The target is a Rieske (2Fe-2S) domain protein from Metallosphaera, possibly a single domain of it, and the binder is a nanobody.

Target sequence: MSREVEFFEVKGYPLMIFRDEGKERIWLAGCPHKRRPLSNSQVSGKVIRCPFHGAEFDLSSGRLVKPPDSKTPCPNDCSLVEVKLVNGEPLFSREPFVPSLPRKE

Starting nanobody: EVQLVESGGGLVQAGGSLRLSCAASGFTVSDYTMYWYRQAPGKQRVVVASILTVGIKTYSNSVKGRFTISRDNAKNTVYLQMNSLKPEDTAVYYCARDTGDFGSDDHHWGQGTQVTVSS

The site consists mostly of strands and their adjoining loops. It offers hydrophobic side chains such as Phe8, Ile26 and Leu85 among charged ones such as Glu6, Arg19, Glu24 and Lys84. Numbering runs sequentially along each chain and follows no antibody scheme. All structures and binding effects here are computed, and none has been measured. Each variant is compared with its parent, the best design so far.

## Thr58Trp

In the binder's CDR2, Thr58 hydrogen-bonds to target Arg19 and Glu24. With tryptophan here, predicted binding is about the same, so threonine stays. The indole rests against Arg19, but the threonine's hydrogen bonds and some neighbouring CDR2 contacts disappear. New CDR1 hydrogen bonds to target Asn87 and Gly88 may compensate.

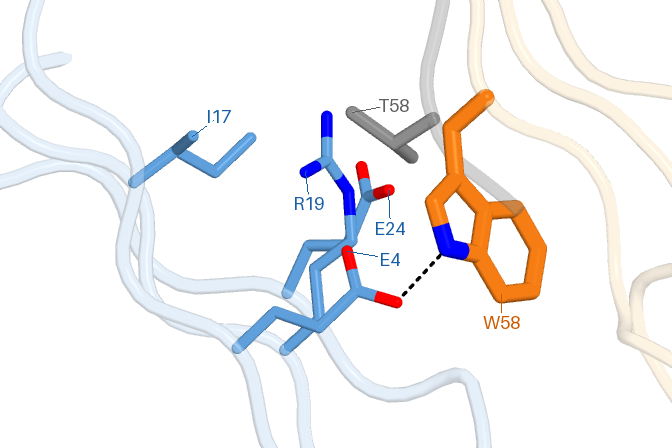
Thr58Trp is shown with the old side chain gray, the new one orange, and target Glu4, Ile17, Arg19 and Glu24 blue. In every panel, a dashed line is a polar contact in that particular model; the description keeps to bonds found in a majority of the models.

## Tyr59Ile

Next door, binder Tyr59 makes a backbone hydrogen bond to target Arg19. Isoleucine comes out level in the prediction and is not kept. The bond survives, as one might expect of a main-chain interaction.

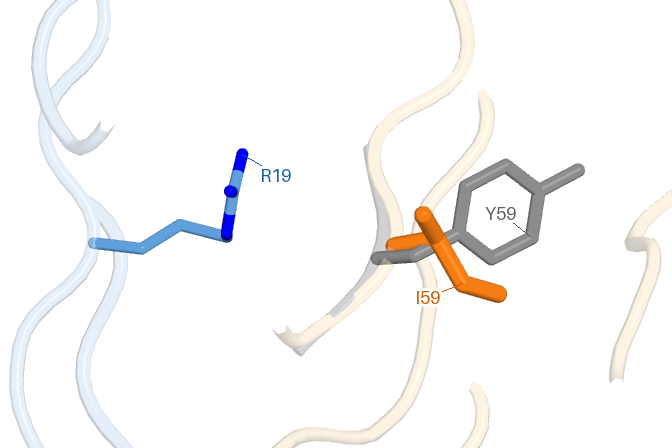
Tyr59Ile is shown beside target Arg19.

## Asp31Asn

Asp31 in CDR1 lies against target Asn87, their backbones hydrogen-bonded. Changing it to asparagine is expected to make little difference, and the parent stands. Both interactions persist, which suggests that neither needs the negative charge.

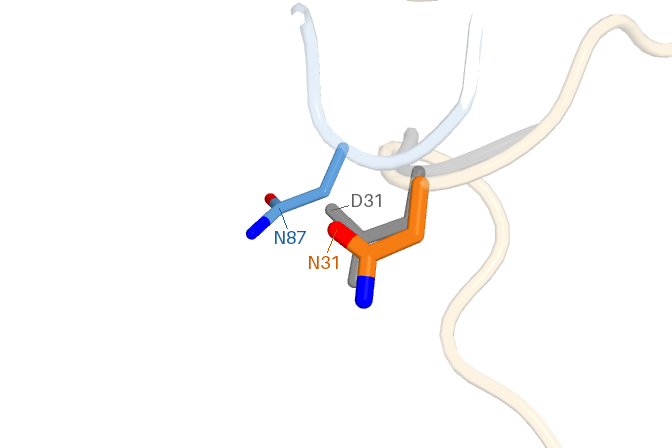
Asp31Asn is shown with target Asn87.

## Lys57Ile

This mutation puts isoleucine in place of CDR2 Lys57, which has no consistent contact with the target. The variant is predicted to bind much like its parent and is set aside. Isoleucine finds no partner either, so its hydrophobic surface probably goes unused.

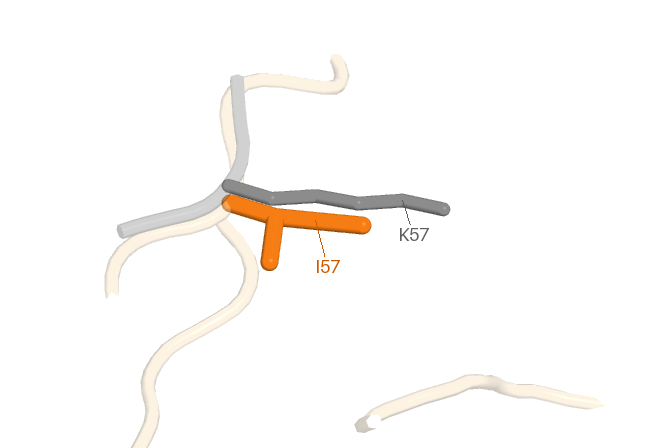
Lys57Ile is shown with no target residue near enough to draw.

## Thr53Ser

Thr53 in CDR2 leans on target Leu85, and serine removes its methyl group. The mutation is predicted to strengthen binding and is carried forward. Ser53 trades the Leu85 contact for a hydrogen bond to the backbone of target Gly88. Without the methyl, the hydroxyl may be freer to turn toward that loop.

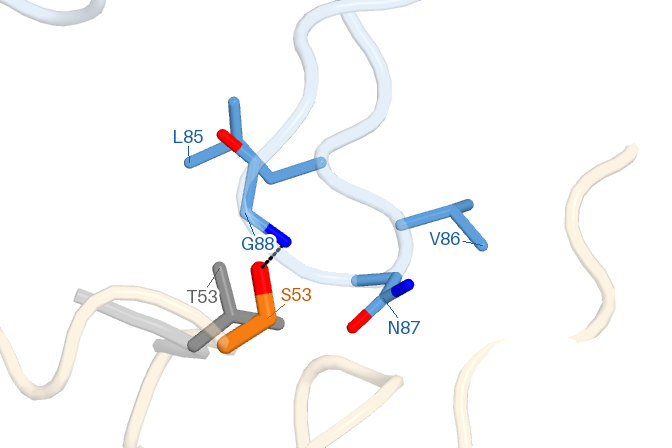
Thr53Ser appears alongside target Leu85, Val86, Asn87 and Gly88.

## Phe102Lys

Phe102 in CDR3 nestles among target Glu82, Val83, Lys84, Leu91, Phe92 and Ser93. The lysine variant is predicted to bind far more weakly, so phenylalanine stays. The complex can no longer be modelled reliably. A flexible, charged chain probably fills the ring's place poorly and is costly to strip of water.

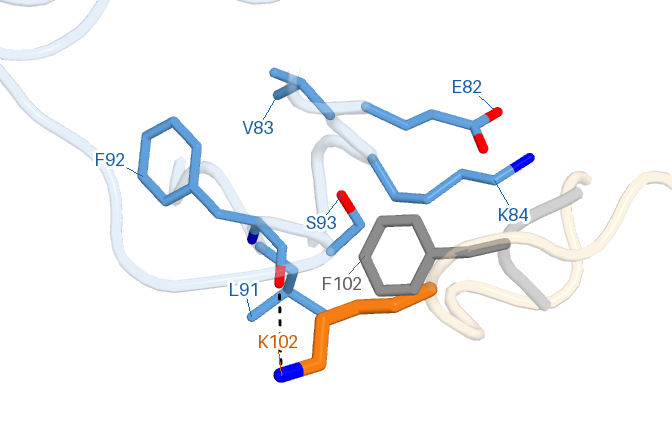
Phe102Lys is shown among target Glu82, Val83, Lys84, Leu91, Phe92 and Ser93.

## Ile56Arg

Back in CDR2, Ile56 touches target Phe8. Arginine comes out ahead in the prediction, and this variant becomes the parent. Arg56 keeps the Phe8 contact and adds a salt bridge to target Glu6. Its aliphatic stem seems to do the isoleucine's job while its charged tip reaches the acid.

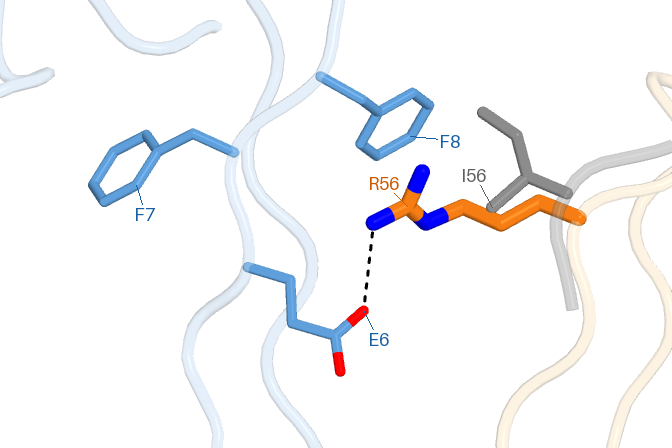
Ile56Arg is shown with target Glu6, Phe7 and Phe8.

## Tyr59Phe

In this parent, binder Tyr59 only grazes target Glu4 and Arg19. Removing its hydroxyl leaves predicted binding essentially unchanged, and tyrosine is retained. Phe59 still brushes Arg19. Together with the isoleucine result, this suggests that the side chain contributes little.

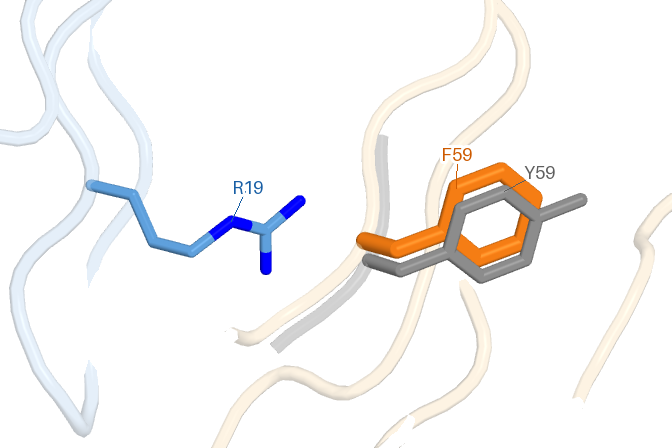
Tyr59Phe appears next to target Arg19.

## Tyr32Phe

The same substitution is made at Tyr32 in CDR1, which rests on target Val86. It is expected neither to help nor to hurt, and is not adopted. Phe32 makes only glancing contact with target Leu85 and Val86, so the hydroxyl and the closer fit both look dispensable.

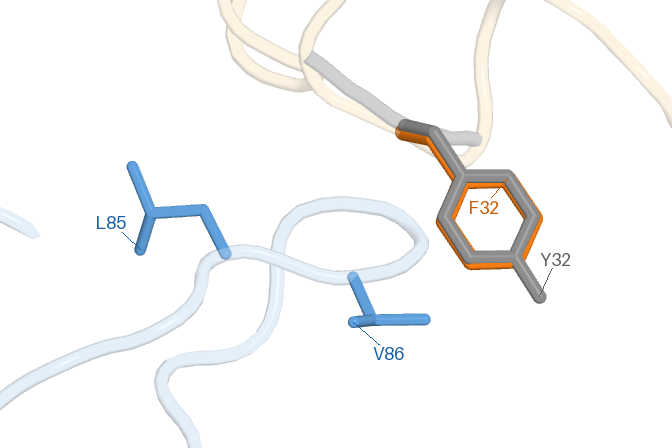
Tyr32Phe is shown with target Leu85 and Val86.

## Phe102Gln

Glutamine now replaces binder Phe102 in its niche around target Val83, Leu91 and Phe92. This variant comes out far behind in the prediction and is dropped. Again no trustworthy binding geometry emerges. Since glutamine is neutral, the likely problem in both variants is the exchange of a broad hydrophobic ring for a polar chain.

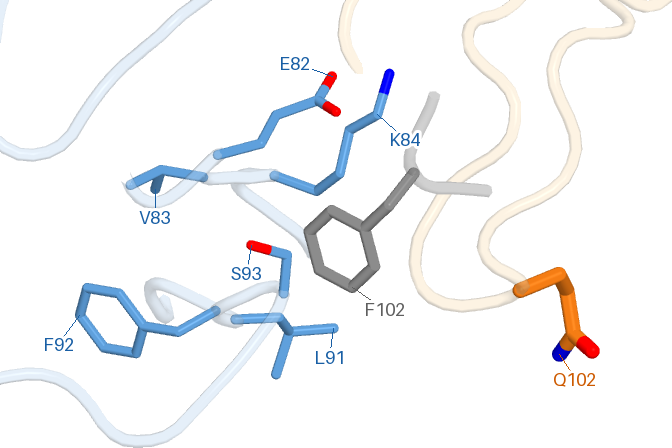
Phe102Gln is laid onto the earlier design's pose, with target Glu82, Val83, Lys84, Leu91, Phe92 and Ser93.

## Tyr32Val/Gly103Phe

Two binder residues change together: Tyr32, which contacts target Val86, and Gly103 in CDR3, whose backbone hydrogen-bonds to target Glu82. Predicted binding holds about steady, and neither mutation is kept.

Val32 only skims target Leu85. Phe103 keeps the backbone bond and lies against target Trp27, Glu82 and Ser93, while binder Asp101 and Ser104 gain backbone hydrogen bonds to target Lys84 and Arg25, respectively. Gains and losses may cancel, but the two mutations' effects cannot be separated.

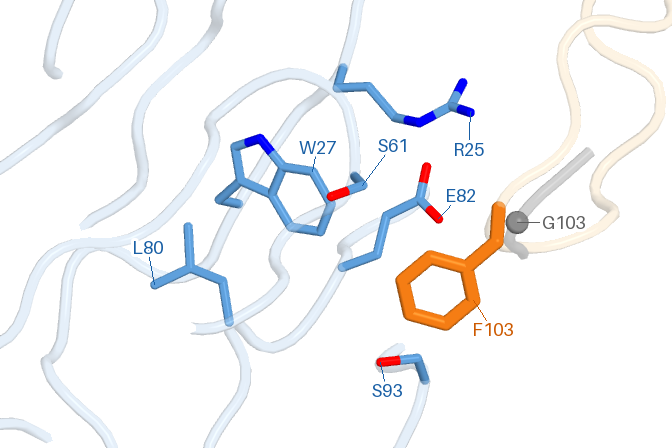
Gly103Phe is shown with target residues including Arg25, Trp27, Glu82 and Ser93.

## Asp105Ala

Asp105 in CDR3 forms salt bridges with target Lys23 and Arg25. Trimmed to alanine, the variant is predicted to bind about as well as the parent, which stays. Ala105 has no lasting target contact, and binder Gly103 loses its backbone bond to target Glu82. The contacts do not explain why these losses cost so little.

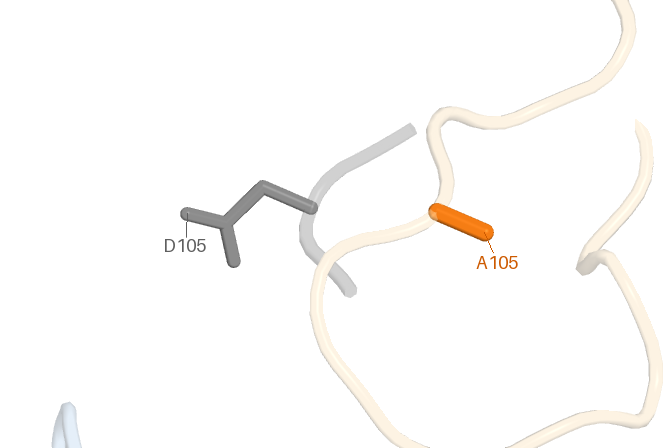
Asp105Ala is shown with the old binder laid onto the new pose and no target residue close enough to draw.

## Asp98Leu

Another CDR3 acid, Asp98, sits against target Lys84 in a salt bridge. Leucine is predicted to weaken binding greatly and is rejected. The nanobody's placement becomes uncertain, leaving no contacts to interpret. Leucine branches much as aspartate does, so the lost charge is the first suspect.

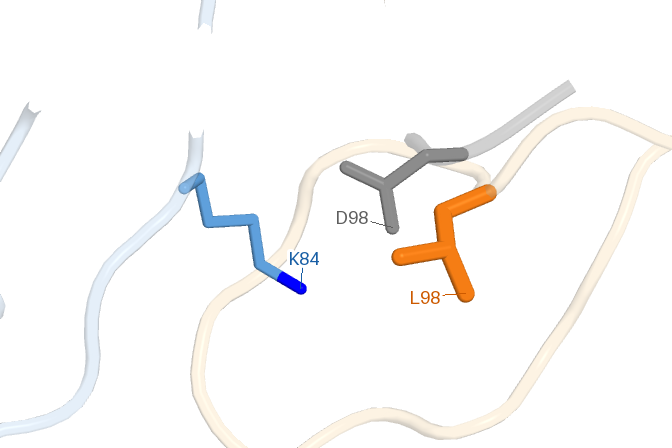
Asp98Leu is shown beside target Lys84.

## Asp98Gly

Glycine removes the side chain that binder Asp98 offers to target Lys84. This is expected to hurt, though less than leucine, and aspartate remains. Gly98 makes no stable contact, binder Tyr32 leaves target Val86, and binder Asp105 loses its bridge to target Arg25. A gap beside the lysine may be easier to tolerate than a hydrophobic group, since water can enter it.

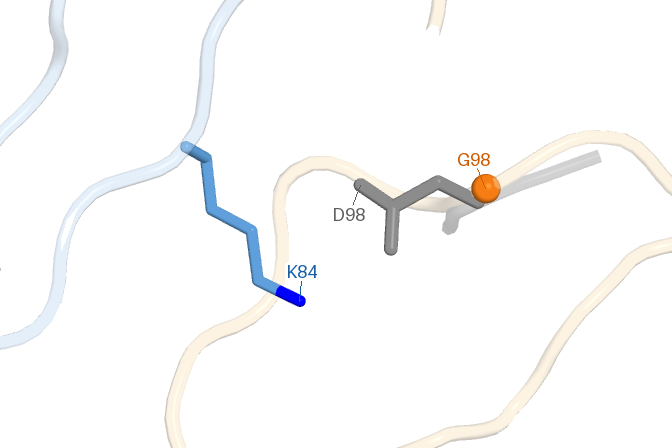
Asp98Gly appears with target Lys84.

## Asp98Trp

Here a large indole replaces the binder carboxylate paired with target Lys84. The variant is predicted to bind far worse and is discarded. As with leucine, there is no dependable model of the complex. Crowding probably compounds the loss of the salt bridge.

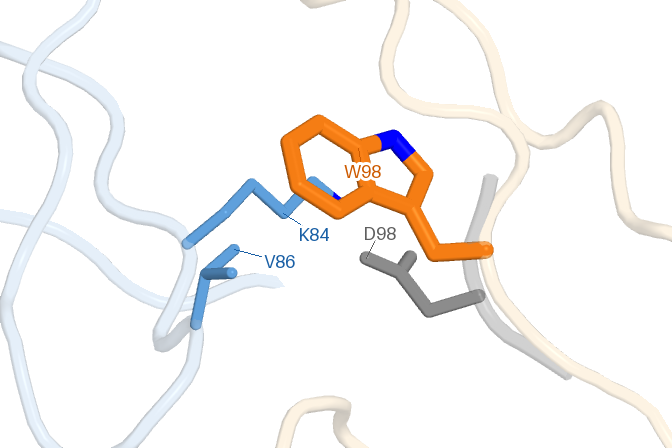
Asp98Trp is shown with target Lys84 and Val86.

## Gly100Leu

Gly100 in CDR3 has only a faint contact with target Lys84. With leucine there, the nanobody is predicted to bind more tightly, giving a new parent. Leu100 settles against target Lys84 and Val86, while binder Tyr32 gives up its Val86 contact. The leucine plausibly covers the valine and the lysine's hydrocarbon stem, which glycine could not do.

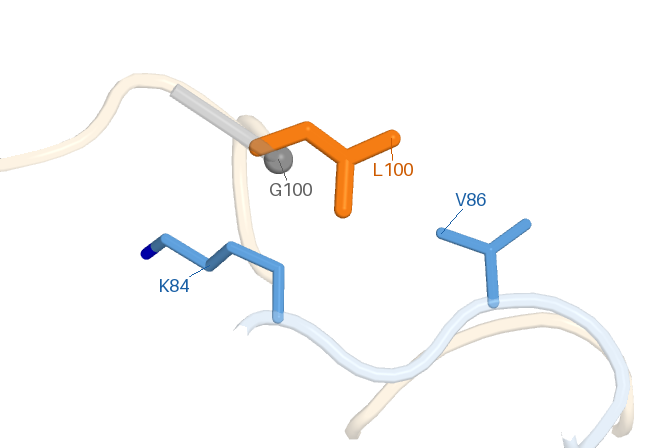
Gly100Leu appears beside target Lys84 and Val86.

## Arg56Lys/Asp98Glu

Both mutations preserve charge. Binder Arg56 pairs with target Glu6 and touches Phe8, while binder Asp98 pairs with target Lys84. Together the changes are expected to help, and both are carried forward.

The salt bridges persist, and Lys56 lies along Glu6 as well as Phe8, although framework Val46 and Val47 lose contacts with target Glu21. The altered side-chain lengths may suit the ion pairs better, but neither mutation can be credited alone.

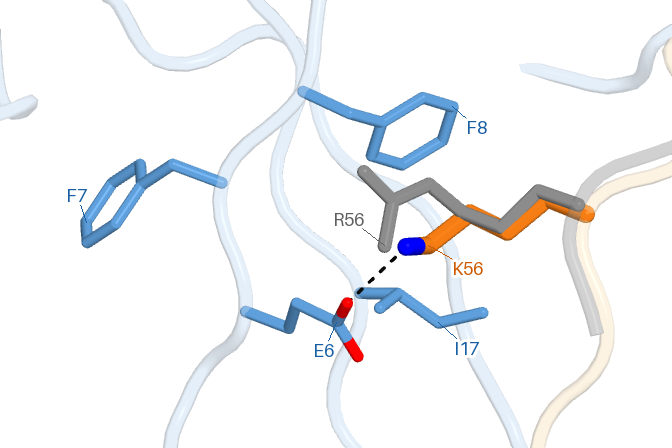
Arg56Lys is shown with target Glu6, Phe7, Phe8 and Ile17.

## Asp101Lys

This mutation reverses the charge of CDR3 Asp101, which just reaches target Lys84. The prediction is a tie, so the parent is retained. Lys101 is equally peripheral, which probably explains why its charge matters little. Binder Val46 regains target Glu21 and binder Gly103 adds a backbone hydrogen bond to target Arg25, without evident benefit.

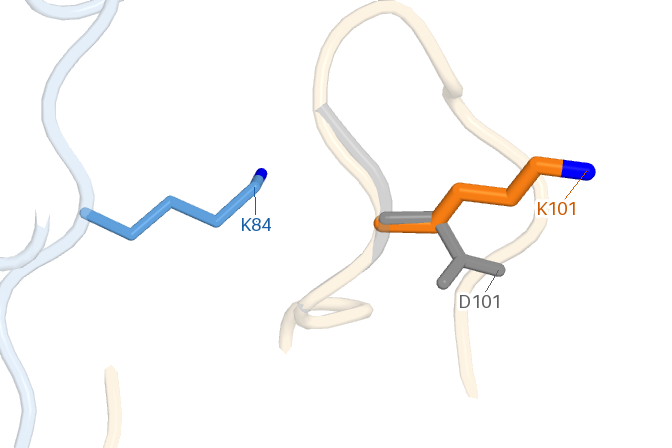
Asp101Lys is shown near target Lys84.

## Glu98Tyr

Tyrosine replaces binder Glu98, the salt-bridge partner of target Lys84. The variant comes out far behind in the prediction, and glutamate stays. Tyr98 still touches Lys84 and hydrogen-bonds to the backbone of target Leu85, and binder Val47 and Asp101 gain backbone hydrogen bonds. These apparently cannot replace the ion pair, in keeping with every other uncharged residue tried here.

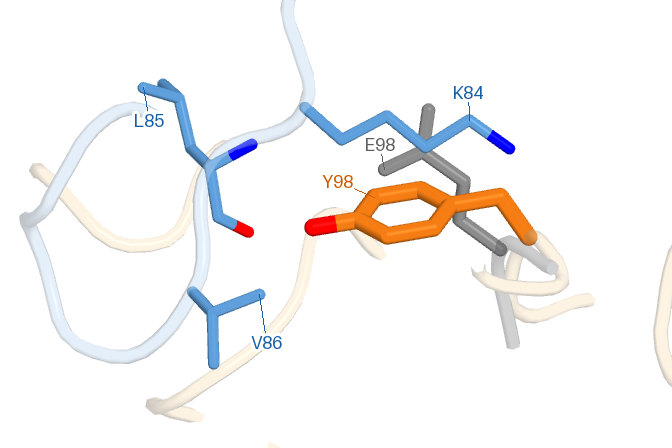
Glu98Tyr appears with target Lys84, Val86 and Leu85.

## The resulting design

The best design is Thr53Ser/Ile56Lys/Asp98Glu/Gly100Leu relative to the starting nanobody. It is predicted to bind far better, with a confidently modelled interface.

Final sequence: EVQLVESGGGLVQAGGSLRLSCAASGFTVSDYTMYWYRQAPGKQRVVVASILSVGKKTYSNSVKGRFTISRDNAKNTVYLQMNSLKPEDTAVYYCARETLDFGSDDHHWGQGTQVTVSS

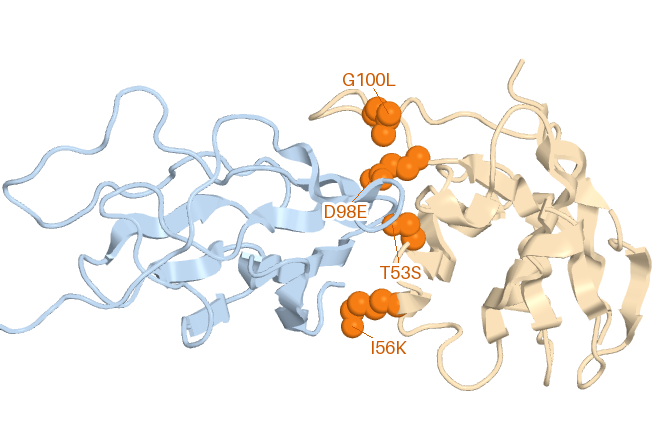
The whole final complex is shown with the target pale blue, the binder pale orange, and side chains that differ from the start as orange spheres.

The predictions favor two anchors in CDR3: a hydrophobic ring at 102, seated by target Val83, Leu91 and Phe92, and an acid at 98 facing target Lys84. Leucine at 100 is also favored, although its contacts are not consistent features of the final model. In CDR2, they favor serine at 53, bonding to the backbone of target Gly88, and a long, positive side chain at 56 that spans target Phe8 and Glu6.

Binder positions 31, 32, 57, 58, 59, 101, 103 and 105 tolerate the changes tried, so even a salt bridge or hydrogen bond in the model may be dispensable. What the predictions argue against is a polar chain in place of Phe102, or an uncharged residue at 98, especially a bulky one.